Researcher: The target is a DUF2017 family protein from Propionibacteriaceae: MGRFSRRGVQTVLTLDGLEQELLPNLVQQLLDVLEHDQQTAAATRRRDSPDASVPDARSAGPDDDPFHVWEASFSESETIEDEDFDDPDPITARLFPSAYSDDPEAAYDFRRFTQADERRQKVAECRLVLEDLDHLSSRGRVQIPADHLQAWLRTLNNLRLVLSVLLGITDEVSADEAAQLPDDDPRAVVHQYYGWLGWMLESLLETLAEPA

The starting design is a 74-residue minibinder: MSPNEVLFLLFLLFFSMGEPELKEAYKEFIRDEDLDKFEKRLEEIYEKRKDENFKKLYKILKEAIEEVREERKQ

Predicted complex (target, then binder):
Amino acid sequence: MGRFSRRGVQTVLTLDGLEQELLPNLVQQLLDVLEHDQQTAAATRRRDSPDASVPDARSAGPDDDPFHVWEASFSESETIEDEDFDDPDPITARLFPSAYSDDPEAAYDFRRFTQADERRQKVAECRLVLEDLDHLSSRGRVQIPADHLQAWLRTLNNLRLVLSVLLGITDEVSADEAAQLPDDDPRAVVHQYYGWLGWMLESLLETLAEPA
Amino acid sequence: MSPNEVLFLLFLLFFSMGEPELKEAYKEFIRDEDLDKFEKRLEEIYEKRKDENFKKLYKILKEAIEEVREERKQ
Repeated sequence: MGRFSRRGVQTVLTLDGLEQELLPNLVQQLLDVLEHDQQTAAATRRRDSPDASVPDARSAGPDDDPFHVWEASFSESETIEDEDFDDPDPITARLFPSAYSDDPEAAYDFRRFTQADERRQKVAECRLVLEDLDHLSSRGRVQIPADHLQAWLRTLNNLRLVLSVLLGITDEVSADEAAQLPDDDPRAVVHQYYGWLGWMLESLLETLAEPA
Repeated sequence: MSPNEVLFLLFLLFFSMGEPELKEAYKEFIRDEDLDKFEKRLEEIYEKRKDENFKKLYKILKEAIEEVREERKQ
């Protein structure tokens, strides 16, 4: 069973055999979904934002090329993406609940703008997690840099949200139904992985609560 | 289920079930769906991601799509 542990001021993740393949692939799958949505959201923001050409400090991040990111997003989308924003994939809706609230007028531009920032942050967090996982030893161990721990926490939580969508968990009744799935239902396996991610998340939280 | 939901599900199942069972499960998920929509999403990910596990999954899912297309012609 995968777990986090403290070694002095260092946090170490240990993964078992199957987990060493499963976790990186799940994070990559999440990244693939987020990157697709990022392209769609950027195109929509450009079309509906009269200030799209104004430099903004968020695009001038440490990557040193805000025009490169802006131009790539613009070049890749020639279609109107409003229907994708208004009728999102269920995974996207779960990952960005504030962007799909019932407050349309006062918050429309704010929600679209905030969603793009949130998506960009989730993409960056997935990339940090994947970078760390590239350093897994043959024994399934990797040190997690202290400044990556928040990315790990949020990414594990986002993976749990995705699996909750697959399980149809929206309330206590549906959660109880998912926990009682018969062994021959393929969703029973998803529930096992949902529990596994929950144990990993709890392990990380316990490690972060420990005195150094 | 959306193409993204089905892909996540099948990726989880890929580590738990044999290839024939996985193919049949996917065929059931897409039997009445828009196959071009599901294939488009699969191809989009394949262009970006070519790790060995995804290559195996890709082949299984492509075969399933083609089998459903042939079944629809009958």

How does it sit?

Modeller: Its first helix lays F8, L12 and F15 against a leucine-rich target surface. Binder S2 hydrogen-bonds to target D89, and binder R49 forms a salt bridge with target D32. All structures and outcomes here come from comparing predictions, not from measurements.

Researcher: Binder F11 rests against target N25. Is F11D favourable for binding?

Modeller: No, it is predicted to be strongly unfavourable, and the mutant cannot be placed reliably. A carboxylate beside the target's leucines probably pays heavily for shedding water.

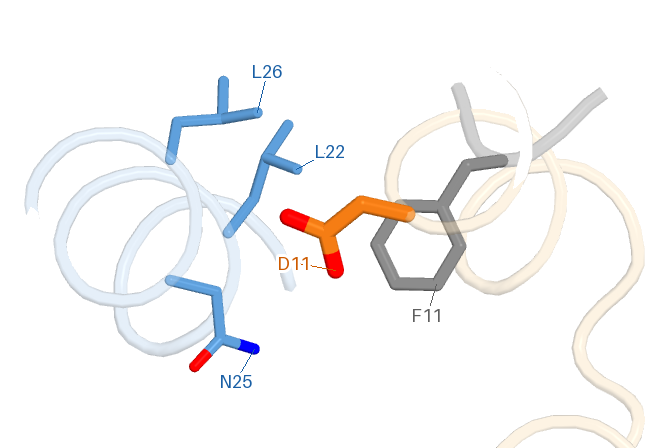
F11D near target L22, N25 and L26, with the old side chain gray, the new one orange and target residues blue. The close-ups each come from a single predicted structure, whose polar contacts are dashed; a bond that most other predictions lack is treated as absent in the text.

Researcher: Binder E5 lies against target P90, I91, V165 and L166. Would E5A outcompete the parent sequence?

Modeller: No, it would be expected to lose. Alanine keeps only target I91, and binder S16 loses its hydrogen bond to target Y193. Glutamate's length seems to help fill this patch.

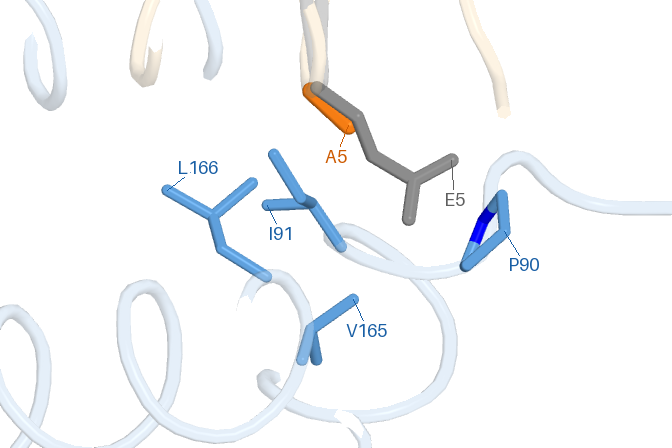
E5A beside target P90, I91, V165 and L166.

Researcher: Binder F15 covers target L18, E21 and L22. Tighter or looser binding after F15R?

Modeller: Looser, by prediction. Arginine forms a salt bridge with target E21 but gives up both leucines, and binder S16 loses its contacts. The charge pair apparently cannot replace hydrophobic packing.

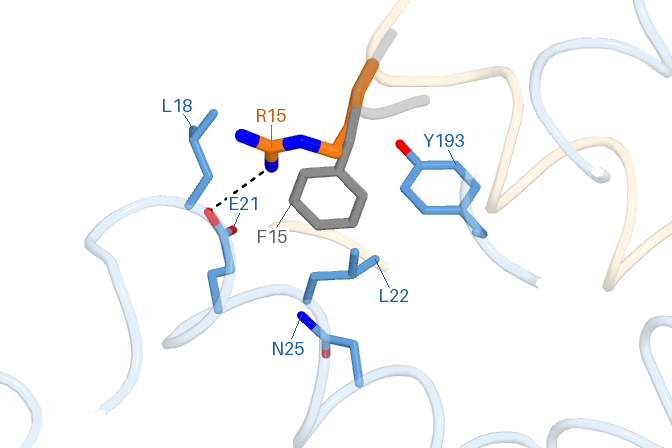
F15R among target L18, E21, L22, N25 and Y193.

Researcher: Binder K56, in helix 4, has no lasting target contact. Does K56E make the association less stable?

Modeller: No, the modelled association becomes more stable, so K56E joins the parent sequence. Glutamate makes no lasting contact either, though binder F8 gains target V33 and binder F29 gains target P186. Any effect is presumably indirect.

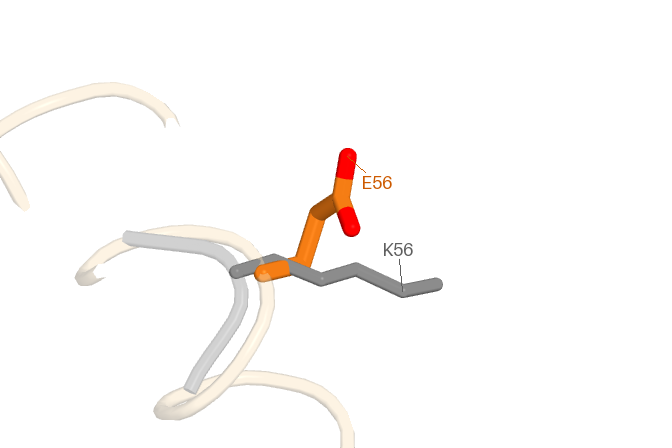
K56E, with no target residue close enough to draw.

Researcher: Binder V6 is in helix 1 but doesn't engage the target. Is V6I favourable?

Modeller: It is predicted to be neutral and is not kept. Isoleucine stays clear too, so its extra carbon probably has nothing to grip.

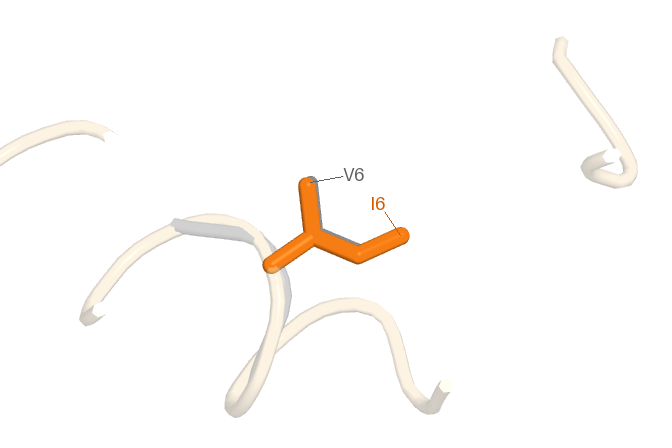
V6I, with no target residue nearby.

Researcher: Binder K73, in helix 4, is off the interface. Would K73R outcompete the parent sequence?

Modeller: Plausibly not; they look evenly matched in the prediction, and lysine stays. Arginine preserves the charge and likewise finds no target partner.

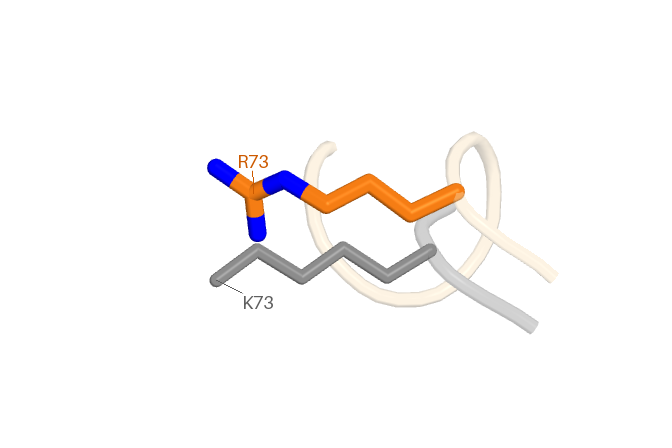
K73R, with no target residue in drawing range.

Researcher: Binder F29, in helix 2, touches target P186. Tighter or looser after F29V?

Modeller: Tighter, as computed, and the mutation is carried forward. Valine still touches P186, and binder L13 regains target V189. Target Y193 now packs against binder S16 and hydrogen-bonds to the binder's F15 backbone instead of S16. The smaller residue may let helix 1 settle better.

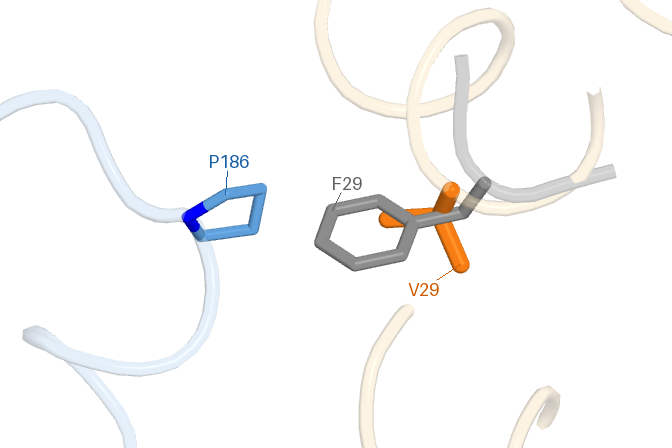
F29V beside target P186.

Researcher: Binder L13 leans on target P186 and V189. Does L13P destabilise the association?

Modeller: Yes, the predicted association is far less stable. Proline loses both contacts, and the interactions around target Y193 rearrange. Lacking a backbone amide hydrogen, it probably distorts the main binding helix.

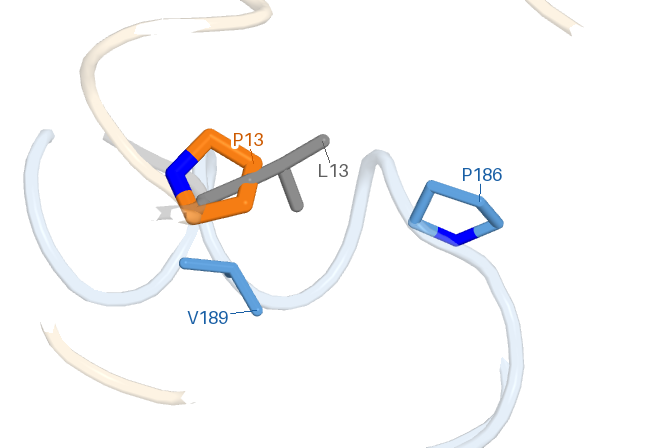
L13P beside target P186 and V189.

Researcher: Binder E47, in helix 3, has no regular target partner. Is E47K a favourable change?

Modeller: Neither favourable nor harmful in the prediction, so the parent sequence stands. Lysine finds no partner either, which may explain why reversing the charge matters little.

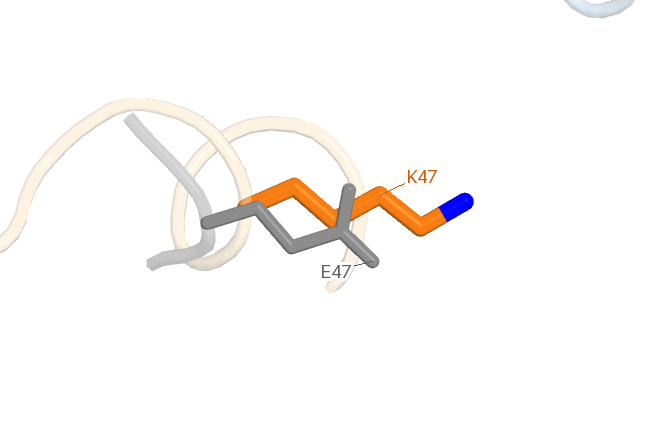
E47K, with no target residue close by.

Researcher: Binder L35, also in helix 3, lies off the interface. Would the L35P mutant outcompete the parent sequence?

Modeller: No, it is predicted to lose. Proline doesn't engage the target, yet binder L13 loses target V189 and binder S16 trades packing on target Y193 for a hydrogen bond. A disturbed helix 3 may shift the binding face.

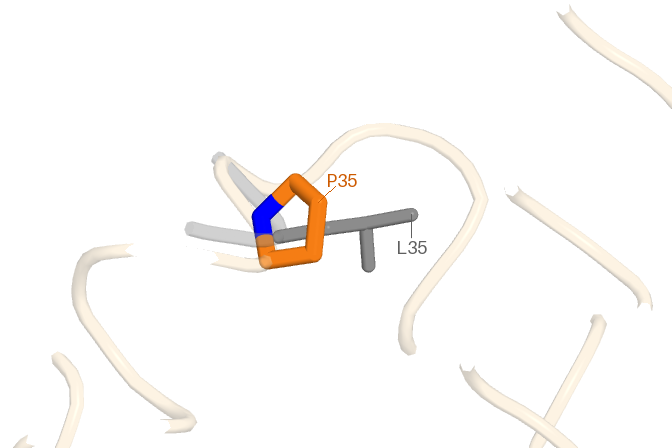
L35P, with no target residue near enough to show.

Researcher: Binder S2, just before helix 1, hydrogen-bonds to target D89. Tighter or looser with S2N?

Modeller: Much looser, by prediction, with no dependable bound arrangement. Serine's short hydroxyl may both cap the helix and meet D89 in a geometry asparagine cannot copy.

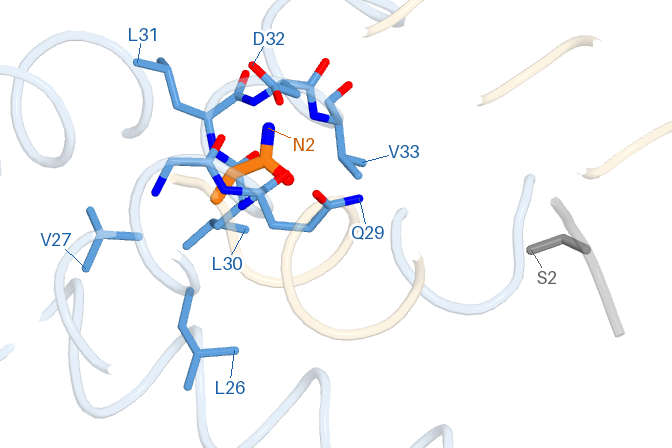
S2N laid onto the parent sequence's pose, with target L26 through V33 drawn.

Researcher: Binder F11 still rests on target N25. Does F11K make the association less stable?

Modeller: Yes, the computed association is less stable. Lysine reaches target Q29 and forms a salt bridge with target D32, but binder L12 and F15 lose target L163 and L18, respectively. Taken with F11D, this suggests that neither charge suits this edge of the hydrophobic patch.

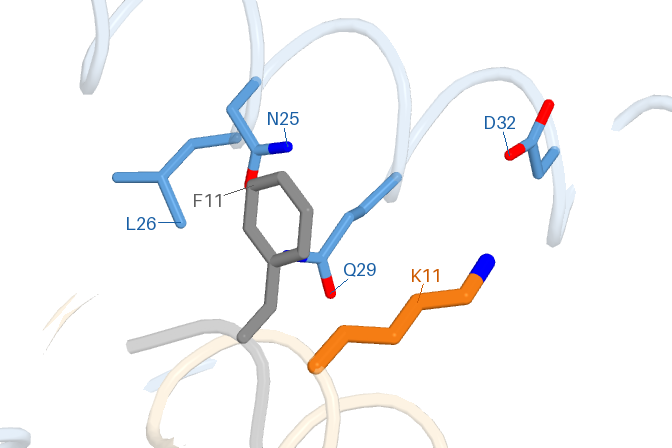
F11K near target N25, L26, Q29 and D32.

Researcher: Back at binder L13, against target P186 and V189, is L13A favourable?

Modeller: No, it is predicted to be unfavourable, though less so than proline. Alanine reaches neither residue, and binder V29 loses target P186. Since alanine suits helices, leucine's bulk itself seems useful.

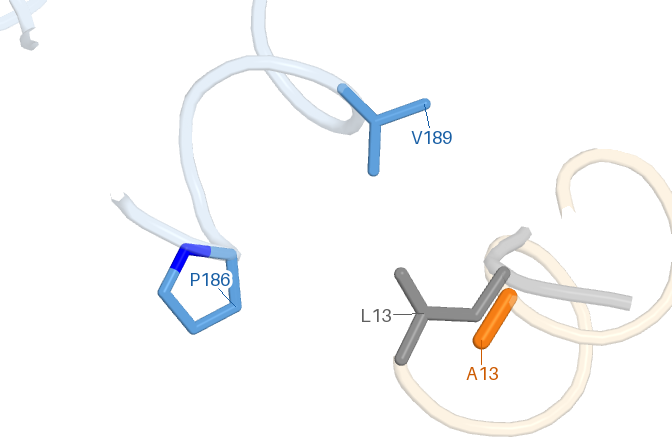
L13A beside target P186 and V189.

Researcher: Binder I45, in helix 3, only grazes target Q29 and D32. Would I45L outcompete the parent sequence?

Modeller: Yes, it would be expected to, and it is kept. Leucine packs against target D32, with no contact changes elsewhere. Branching farther from the backbone probably improves its reach.

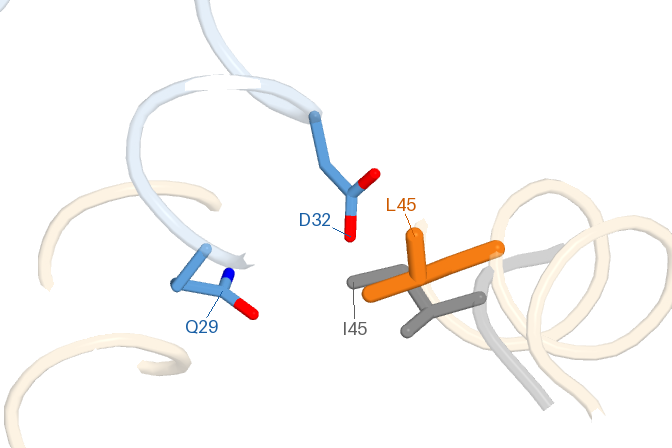
I45L beside target Q29 and D32.

Researcher: Binder F11 now lies against target Q29. Tighter or looser after F11I?

Modeller: Tighter, as modelled, so it is adopted. Isoleucine keeps Q29, while binder F8 loses target L166 and binder L13 and E28 lose target P186. These contacts don't explain the gain. A compact, uncharged side chain may simply fit better.

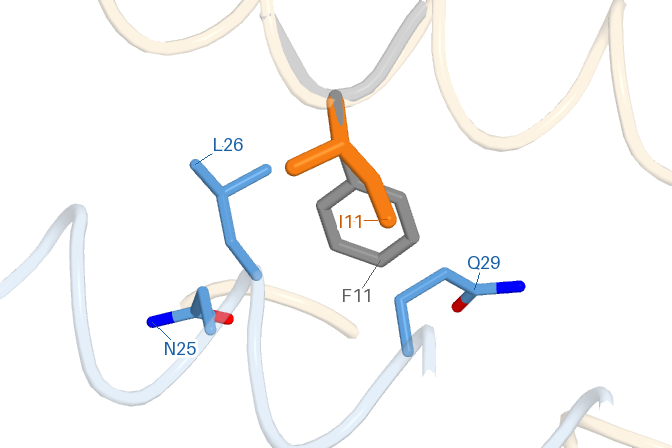
F11I near target N25, L26 and Q29.

Researcher: Which design comes out best overall?

Modeller: The K56E/F29V/I45L/F11I mutant, which has a confidently modelled interface and is predicted to bind far better than the start: MSPNEVLFLLILLFFSMGEPELKEAYKEVIRDEDLDKFEKRLEELYEKRKDENFKELYKILKEAIEEVREERKQ

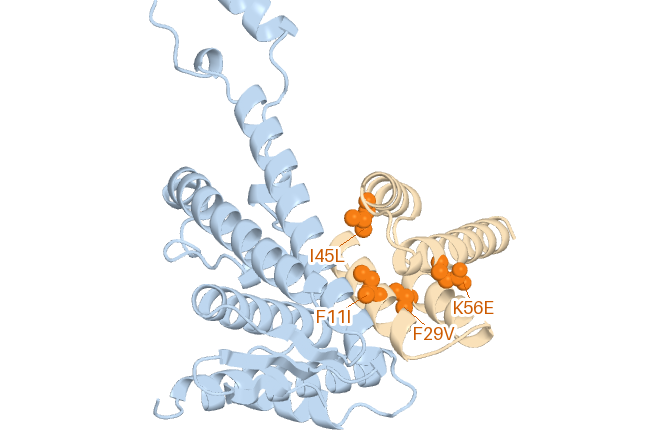
The final complex, with the target pale blue, the binder pale orange and side chains that differ from the start as orange spheres.

Researcher: What does this target want from a binder?

Modeller: The predictions favour an intact helix presenting large hydrophobic side chains: binder F8 on target L26, L30, I91 and V162, binder L12 on target L163, V190 and Y193, and binder F15 on target L18 and L22. Around these, they favour serine at binder position 2 for target D89, glutamate's length at 5, isoleucine at 11, and leucine at 13, although its contacts fade in the final design.

On the supporting helices, they prefer valine at 29, leucine at 45 and, for unclear reasons, glutamate at 56. Binder R49 supplies polar contacts to target N25, Q29 and D32, though its role, like those of F8 and L12, rests on the modelled structure alone. The predictions argue against charge at binder positions 11 and 15, even when it buys a salt bridge, and against asparagine at 2, alanine at 5 or 13, and proline within the helices.